Client: The target is a phage protein from Chloroflexota, or possibly one domain of it. Its helical surface mixes greasy, small polar and charged side chains. How does an antibody Fv cover the greasy parts without stranding polar groups away from water?

Target: MSDQLDETLKEKYKDISFDRFVKQWQYDAVSSAGVVHSSITMLVNMIENEEDIDLEEIKTILEIALQSNENTIKKIRFAAKFIEDQTLAKDS

Starting Fv, heavy chain (HC) and light chain (LC): VH: EVQLQQSGTVLARPGASVKMSCEASGYTFTNSFMHWLKKRPGQGLEWIGTILLKSGFASYNQRFKGKAKLTAVTSTSTAYMELSSLTNEDSAVYYCTRNEESDDTPILFVYWGQGTTLTVSS VL: DIQMTQTTSSLSASLGDRVTISCRASQDIFRLLTWYQQKPDGTVKLLIYYAYFLQSGVPSRFSGSGSGTDYSLTISNLEQEDVANYFCQQGWTFPFTFGGGTKLEIK

This is the structural model for those sequences.
């Protein structure tokens, strides 16, 4: 459910300086993308090694990858809104 | 506070198998990975593999396929690594590691066990 | 596999010096580069993540830099407690791989 990540991001960036926001956000976004990459790498490795693979385990890894991809997009959208709000506040 | 406690020093003979443990404390019920690493003197660390603690799903570095087997018991928060067909090349210190509980950073080895020393000699 | 290279295997320096340890990846790792310190007693501590973010509890005399394939760890105002093995790790892709380490000694 996307509301949980949104609340987590609001709390993480509450009262944060712009400089610290930029640094923290970069790591948060790139690491989420890395989880997608690592999840796919695990699946490829399972296939290449011809392991006895439970469909429930494949589903679990795919769900982790899907959730991480969604989180990455949400972090990008959150940053766009954060920057917009900071820009409007400075212009006033 | 997350802590990883590993089992003690192991002395083994070539051809044998050994099983070592890594018990996590301060750990919550989340989908999280625990990694195993090998350190030989004069060499860099090698990533052996990882295990998803909730499901017991394990994935291995190709270099350790058939050598290492990872398992976990969720109820005791304990992961295990079994090394088979031991040779002198398996003499090393072995570490278990995991990321922060928040799991936004499962690619960082934040918490480390103290290491388990394995010596294989005839 | 991504090859991680630390060309300097050992380094000797004086107290108060500034030292720099290099780490190179065989391909872009998108700054997912982590530095670790292993003390002589075997304990390992994460120092820096995402190439330049200081882990909580790590002294500010440690810093990191780099992007793409080239990364470095800098220790300013070297202290006796900094005697350790320093190694890098890429966190971009499976299998995760490590540099060979750089042992730092005080002369």
């Amino acid at each position: 459910m996307s509301d949980q990540l949104d609340e987590t991001l609001k709390e993480k960036y509450k009262d944060i300086s712009f400089d610290r926001f930029v640094k923290q956000w970069q790591y948060d976004a790139v690491s989420s993308a890395g989880v997608v990459h690592s999840s796919i790498t695990m699946l490829v490795n399972m296939i290449e090694n011809e392991e006895d693979i439970d469909l429930e385990e494949i589903k679990t890894i795919l769900e982790i990858a899907l959730q991480s991809n969604e989180n990455t997009i949400k972090k990008i959208r959150f940053a766009a809104k954060f920057i917009e709000d900071q820009t409007l506040a400075k212009d006033s | 506070e997350v802590q990883l406690q590993q089992s003690g020093t192991v002395l083994a003979r070539p051809g044998a198998s050994v099983k070592m443990s890594c018990e996590a404390s301060g750990y919550t019920f989340t989908n999280s990975f625990m990694h195993w690493l090998k350190k030989r003197p004069g060499q860099g660390l090698e990533w052996i593999g990882t295990i998803l603690l909730k499901s017991g799903f394990a994935s291995y570095n190709q270099r350790f396929k058939g050598k290492a087997k990872l398992t976990a018991v969720t109820s005791t928060s304990t992961a295990y690594m079994e090394l088979s067909s031991l040779t002198n090349e398996d003499s090393a210190v072995y570490y278990c590691t995991r990321n922060e509980e928040s799991d936004d950073t499962p690619i960082l080895f934040v918490y480390w066990g103290q290491g388990t020393t394995l010596t294989v000699s005839s | 596999d991504i090859q991680m290279t630390q060309t300097t295997s050992s380094l000797s320096a004086s107290l108060g010096d500034r030292v720099t340890i290099s780490c190179r990846a065989s391909q872009d790792i998108f700054r997912l580069l982590t530095w670790y310190q292993q003390k002589p007693d075997g304990t390992v501590k994460l120092l820096i993540y995402y190439a330049y973010f200081l882990q909580s509890g790590v002294p500010s005399r440690f810093s990191g830099s780099g992007s793409g394939t080239d990364y470095s760890l800098t220790i300013s105002n070297l202290e006796q407690e900094d005697v350790a093995n320093y190694f890098c790790q890429q966190g971009w892709t499976f299998p995760f791989t490590f540099g060979g380490g750089t042992k730092l000694e005080i002369k």

Consultant: That depends on the size and chemistry of each side chain. All structures and binding effects here are computed, not measured. Numbering runs sequentially along each chain, without an antibody scheme, and each trial is compared with the running best, initially the starting Fv.

Client: Trial 1 changes LC CDR-L2, Y to M at position 50 and F to V at position 53. Y50 lies against target Q26, Y27 and V30, and F53 against K23, Q24 and Y27. What happens?

Consultant: The pair is expected to hurt, and no reliable bound arrangement emerges. Both rings flanking target Y27 are gone, probably taking useful flat surface with them.

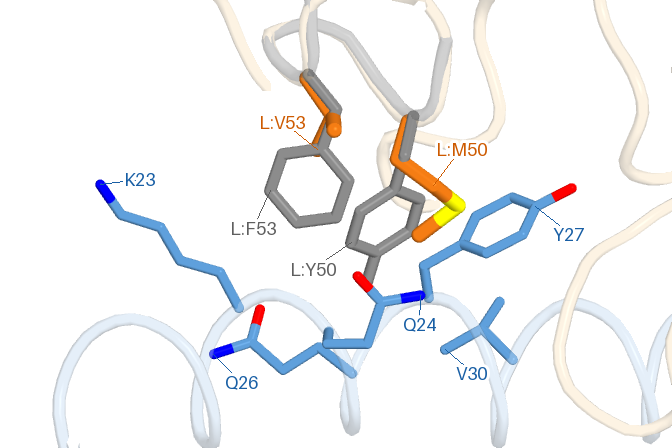
LC Y to M at position 50 and F to V at position 53, overlaid on the earlier pose near target Y27, with old side chains gray, new ones orange and target residues blue. Only one of the repeated predictions is pictured each time, with dashes for its possible hydrogen bonds; the text goes by what most predictions agree on, which may be fewer bonds.

Client: Trial 2 is LC L to Y at position 32, in CDR-L1. The leucine nestles against target Y27, V30 and S31.

Consultant: The modelled interaction gets much weaker, and the Fv's placement becomes uncertain. Tyrosine may be too bulky this close to the helix.

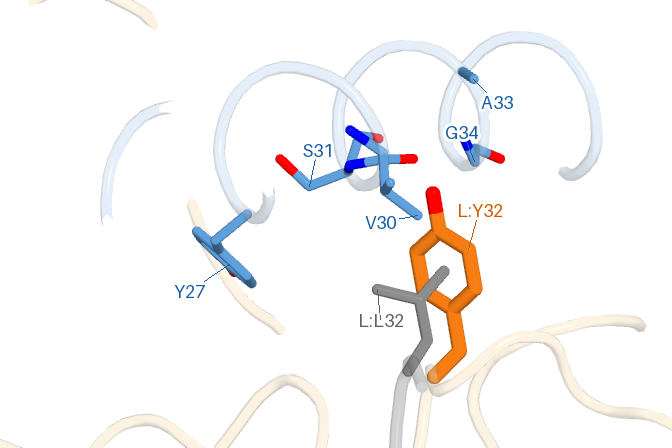
LC L to Y at position 32, overlaid on the earlier pose near target Y27, V30 and S31.

Client: What about trial 3, LC F to W at position 53, the ring touching target K23, Q24 and Y27?

Consultant: It is predicted to be tolerated, without displacing the running best. Tryptophan keeps only target K23, while HC F57 reaches target I64 and HC S59 reaches M42, perhaps compensating.

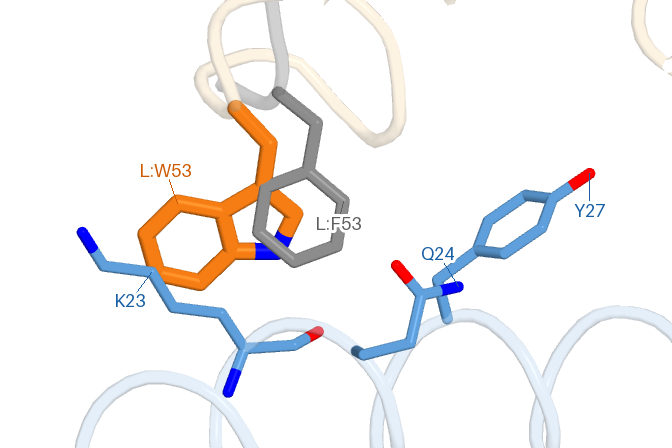
LC F to W at position 53, beside target K23, Q24 and Y27.

Client: Trial 4 combines HC L to W at position 52, a CDR-H2 residue without stable target contact, and LC L to Y at position 32, by target Y27, V30 and S31.

Consultant: It underperforms badly in silico, with no dependable pose. The tyrosine does that alone, so we learn little about the tryptophan.

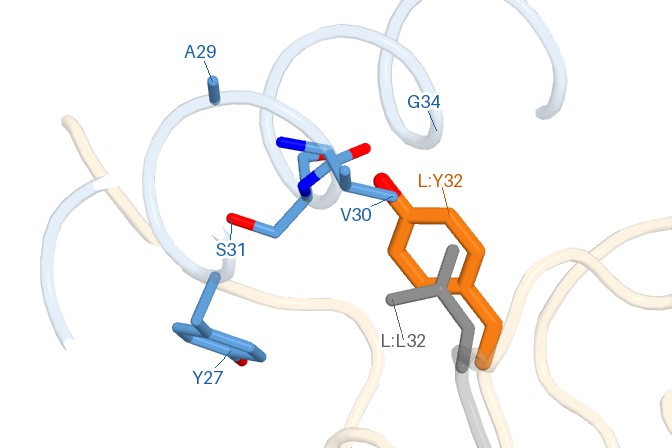
LC L to Y at position 32, overlaid on the earlier pose near target Y27, V30 and G34.

Client: Trial 5 makes HC T to K at position 105, in CDR-H3, and LC Y to D at position 52, in CDR-L2. The threonine grazes target Y27 and S31, and the tyrosine grazes Q26.

Consultant: The predicted effect is positive, and this becomes the running best. HC K105 rests on target Y27, and LC D52 forms a salt bridge with target K23. HC D104 gains target S32 and N71, while HC I107 and L108 lose their contacts. Turning marginal contacts into packing and a charge pair plausibly helps, though the credit cannot be divided.

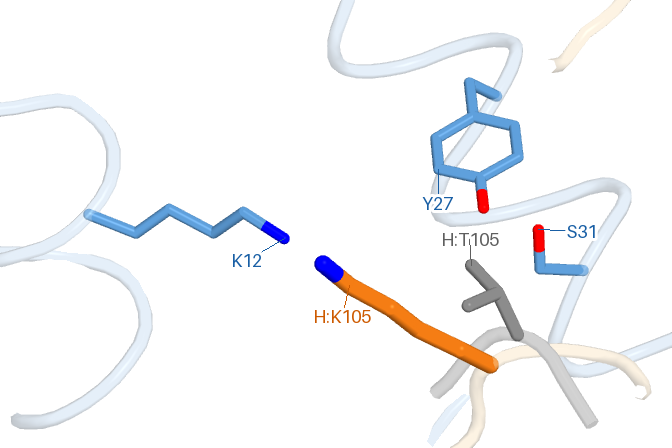
HC T to K at position 105, with target K12, Y27 and S31.

Client: Trial 6 is HC F to D at position 33, in CDR-H1, where the ring leans on target I64.

Consultant: It outperforms in silico and is carried forward. The aspartate has no lasting target contact, but LC F94 now meets target T41 and N45, while LC F53 leaves Q24. Removing the ring may let the Fv settle differently; the local contacts do not explain the gain.

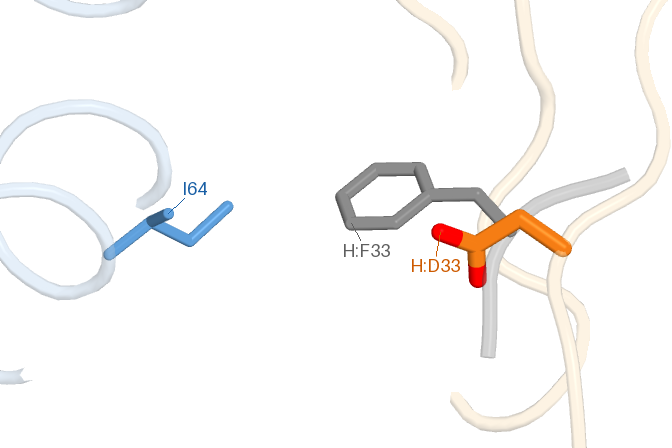
HC F to D at position 33, near target I64.

Client: In trial 7, LC CDR-L3 gets T to S at position 93. The threonine hydrogen-bonds to target H37 and T41.

Consultant: The modelled interaction holds about steady, so threonine stays. Serine's hydroxyl keeps the bond to target H37, and the LC F94 backbone picks up T41, possibly offsetting the lost bond.

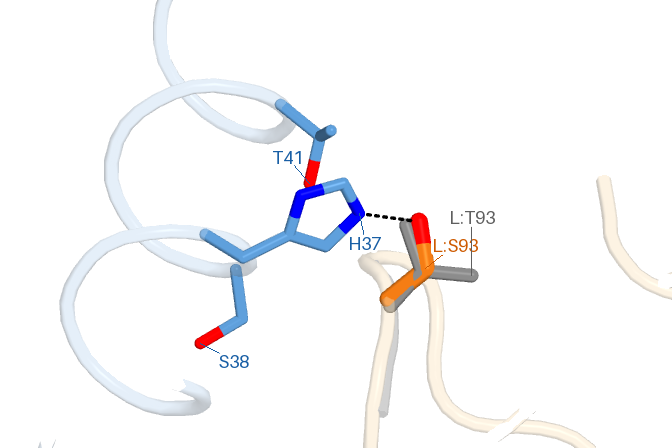
LC T to S at position 93, with target H37, S38 and T41.

Client: Trial 8 is LC L to I at position 32. In the running best, this leucine contacts target V30.

Consultant: That is predicted to be damaging. Isoleucine still touches target V30, and HC K105 gains a salt bridge to target D28, but HC P106 loses target Y27. Branching nearer the backbone may disturb the fit, even at equal size.

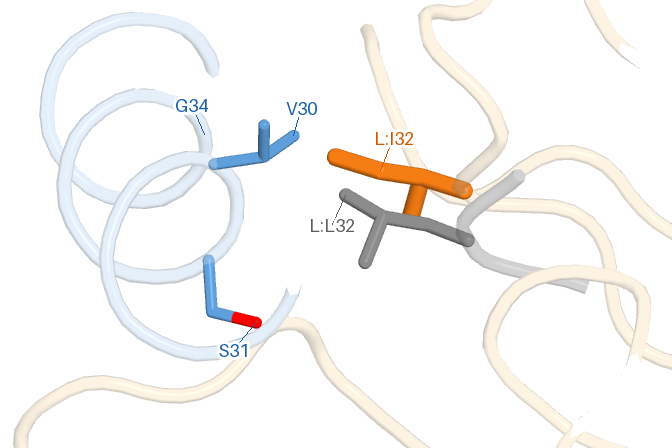
LC L to I at position 32, with target V30, S31 and G34.

Client: Trial 9 pairs LC L to I at position 32, on target V30, with HC D to E at position 104. That CDR-H3 aspartate touches target S32, hydrogen-bonds to N71 and forms a salt bridge with K75.

Consultant: The predicted effect is negative. Glutamate keeps target N71 and K75 but loses S32, and isoleucine keeps V30. Since isoleucine alone underperforms, the longer acid is not necessarily to blame.

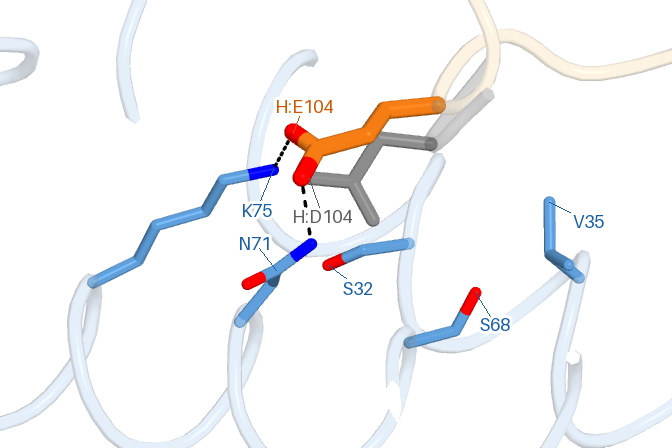
HC D to E at position 104, with target S32, N71 and K75.

Client: Trial 10 takes LC Y to M at position 50 and F to L at position 53. Y50 covers target Q26, Y27 and V30, and F53 covers K23 and Y27.

Consultant: Expect this to hurt considerably, by the predictions. Methionine loses target Q26, leucine loses K23, and the HC P106 contact with target Y27 disappears. Greasy chains apparently cannot replace this pair of rings.

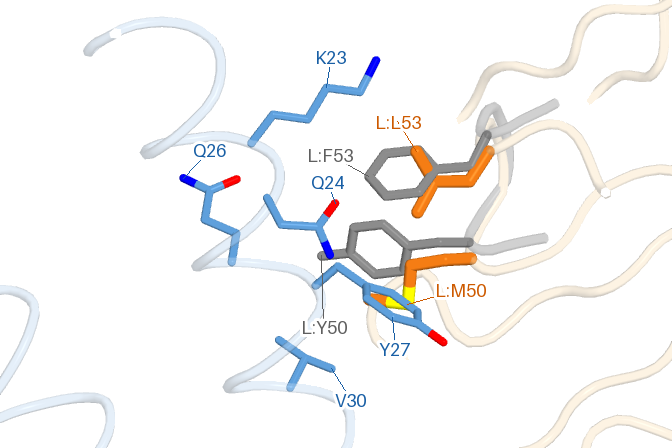
LC Y to M at position 50 and F to L at position 53, with target K23, Q26 and Y27.

Client: Trial 11 alters LC CDR-L3, F to H at position 94 and F to S at position 96. F94 sits against target T41, M42 and N45, and F96 against S38.

Consultant: The modelled interaction gets stronger, giving a new running best. LC H94 contacts target S38, T41 and M42, while S96 makes no persistent contact. The backbones of LC H94 and W92 both hydrogen-bond to target S38. Less bulk may let the loop approach that hydroxyl, though neither mutation is tested alone.

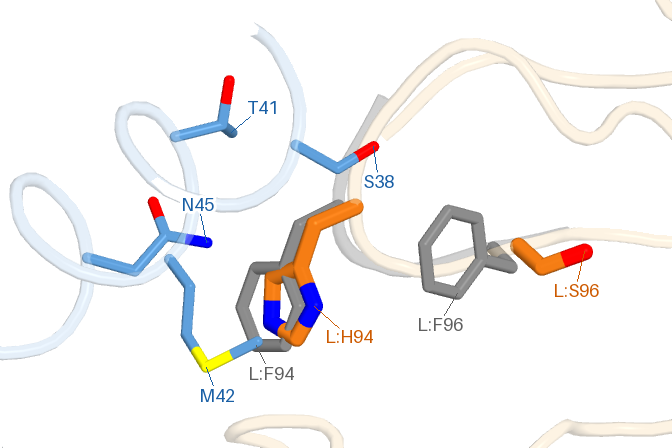
LC F to H at position 94 and F to S at position 96, with target S38, T41 and M42.

Client: Trial 12 has HC F to L at position 109, which lacks regular target contact, and LC T to S at position 93, now hydrogen-bonded to target H37.

Consultant: Both together are predicted to be tolerated, and are not kept. Leucine stays clear of the target, and serine holds H37. HC D104 gains a backbone bond with target S32 as LC H94 loses its bond to S38, perhaps an even trade.

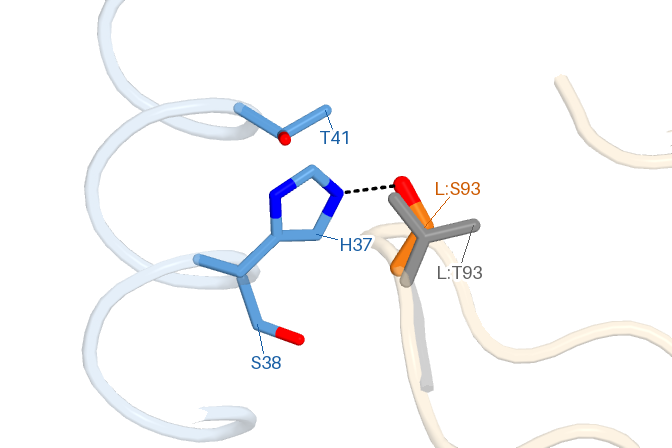
LC T to S at position 93, beside target H37, S38 and T41.

Client: Trial 13 joins LC T to S at position 93, bonded to target H37, with HC D to P at position 103, which has no consistent target contact.

Consultant: The predicted effect is neutral, so the running best stands. Serine retains target H37, and proline only brushes V35 and S68, probably too lightly to matter. The same backbone bonds are traded, and LC D52 regains its salt bridge to target K23.

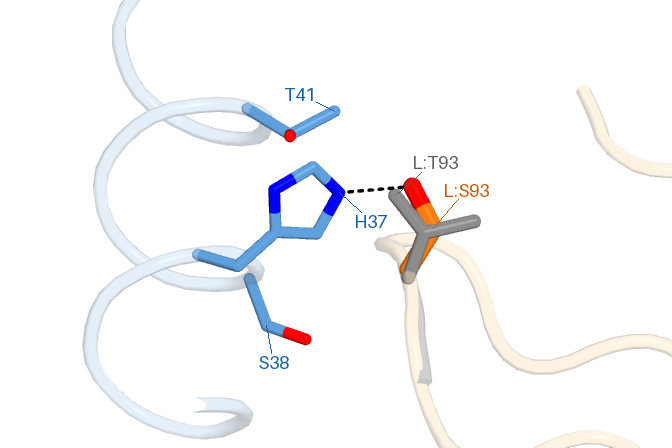
LC T to S at position 93, near target H37 and T41.

Client: Trial 14 makes LC Y to F at position 50, on target Q26, Y27 and V30, and F to Y at position 53, on K23 and Y27.

Consultant: It performs about equally in silico and is not adopted. Both rings keep their partners, and LC Y53 adds a hydrogen bond to the target K23 backbone. The rings seem to matter more than which one carries a hydroxyl.

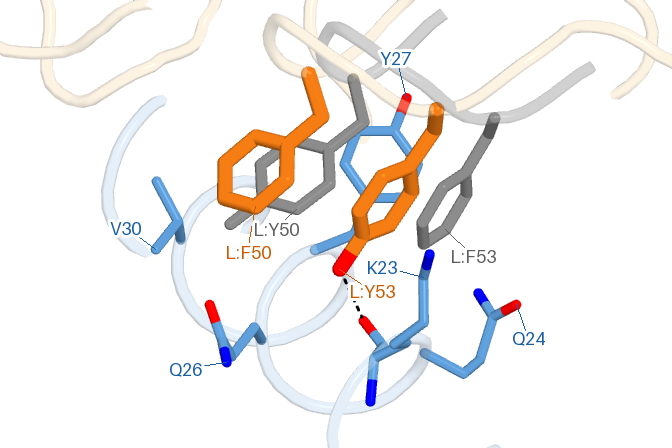
LC Y to F at position 50 and F to Y at position 53, with target K23, Y27 and V30.

Client: Trial 15 tries LC T to S at position 93 alone on the current running best, where threonine bonds to target H37.

Consultant: The modelled interaction is essentially unchanged, and threonine remains. Serine preserves that bond, although LC H94 loses its backbone bond to target S38. The methyl group looks dispensable.

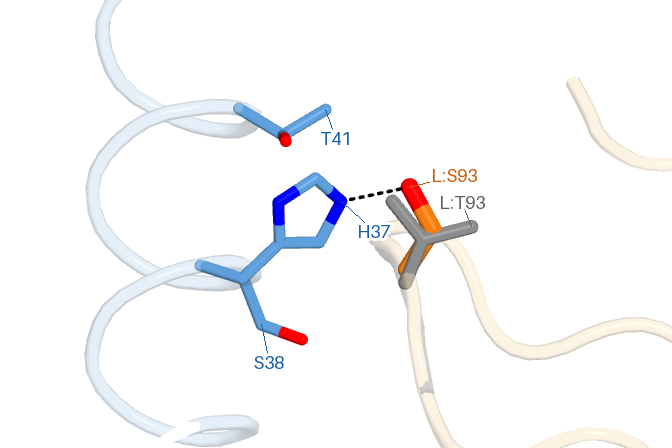
LC T to S at position 93, facing target H37, S38 and T41.

Client: Trial 16 is LC L to S at position 32 with F to Y at position 53. L32 now touches target Y27 and V30, and F53 touches K23 and Y27.

Consultant: This one underperforms in silico. Serine only skims target V30, while tyrosine keeps its partners and bonds to the K23 backbone. With that tyrosine tolerated in trial 14, lost leucine packing is the likelier cause.

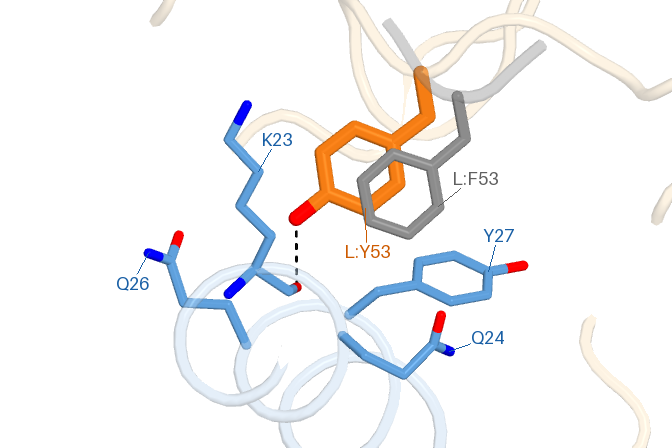
LC F to Y at position 53, with target K23 and Y27.

Client: Trial 17 makes HC D to L at position 104 and LC H to N at position 94. D104 touches target S32 and bonds to S68, N71 and K75; H94 meets target S38, T41 and M42.

Consultant: The combination is expected to hurt. Leucine gives up those polar bonds and just grazes target V35 and I64. Asparagine still contacts S38 and M42, its backbone bond shifting to T41. Losing the acid probably costs more, but the mutations are not separated.

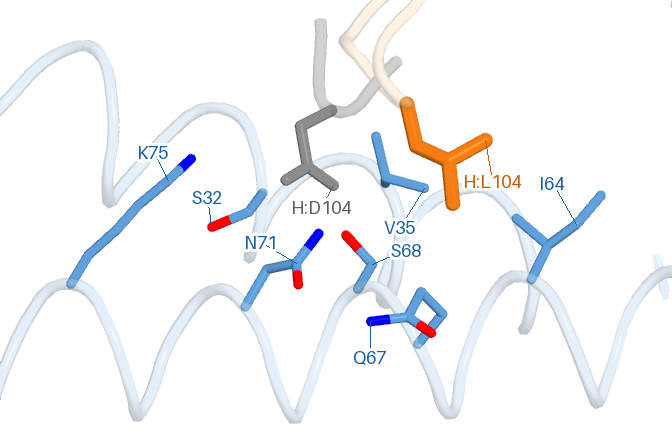
HC D to L at position 104, with target S68, N71 and K75.

Client: Trial 18 brings LC L to K at position 32, on target Y27 and V30, and F to Y at position 53, on K23 and Y27.

Consultant: The predicted effect is strongly negative. Lysine keeps target V30 and hydrogen-bonds to S31, but both new residues lose Y27. HC D104 also loses its hydrogen bonds to target S68 and N71. A charge in this greasy spot may unsettle the wider interface.

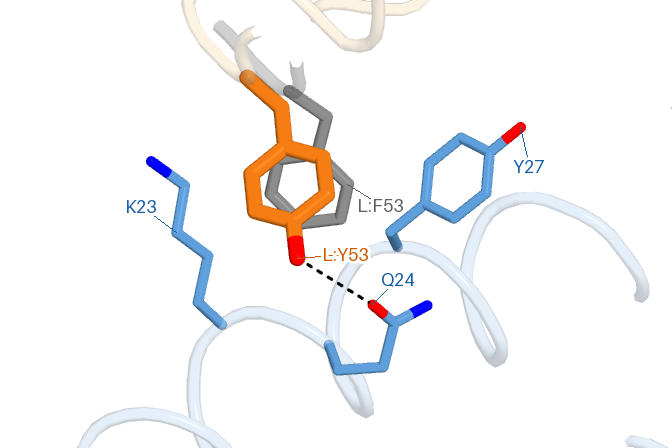
LC F to Y at position 53, near target K23, Q24 and Y27.

Client: Which design comes out on top?

Consultant: The one from trial 11, whose modelled interaction is far stronger than the start's, with a confidently predicted interface. It carries HC D33 and K105, and LC D52, H94 and S96.

Final Fv: VH: EVQLQQSGTVLARPGASVKMSCEASGYTFTNSDMHWLKKRPGQGLEWIGTILLKSGFASYNQRFKGKAKLTAVTSTSTAYMELSSLTNEDSAVYYCTRNEESDDKPILFVYWGQGTTLTVSS VL: DIQMTQTTSSLSASLGDRVTISCRASQDIFRLLTWYQQKPDGTVKLLIYYADFLQSGVPSRFSGSGSGTDYSLTISNLEQEDVANYFCQQGWTHPSTFGGGTKLEIK

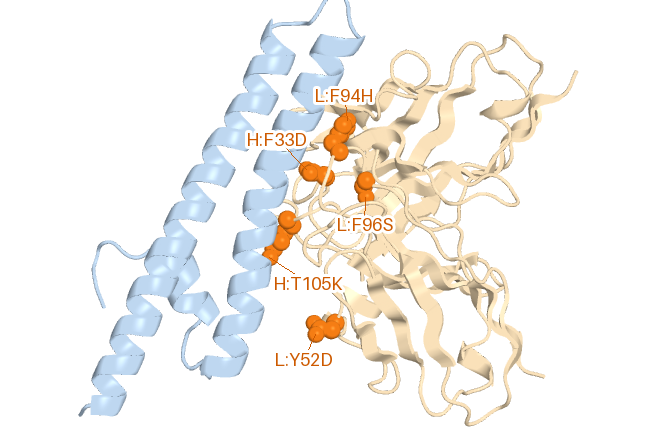
The final complex, with the target pale blue, the binder pale orange and side chains that differ from the start as orange spheres.

Client: So what does this target want from a binder?

Consultant: The predictions favor a snug nonpolar cover over target Y27 and V30: leucine at LC 32 and aromatic rings at LC 50 and 53, supported by LC Y49. Around target H37 and S38, they favor a small hydroxyl side chain at LC 93, and the H94 and S96 pair, with the loop backbone hydrogen-bonding to S38.

On the HC, they favor aspartate over phenylalanine at 33, and appear to favor an acid at 104 facing target S68, N71 and K75. HC K105 pairs with target D28, though it lies near the like-charged K12. HC F57 and K65 extend the interface around target E57, but no trial varies them.

The changes they disfavor are bulkier, smaller, charged or differently branched residues at LC 32, removing both rings at LC 50 and 53, and probably a greasy replacement for HC D104.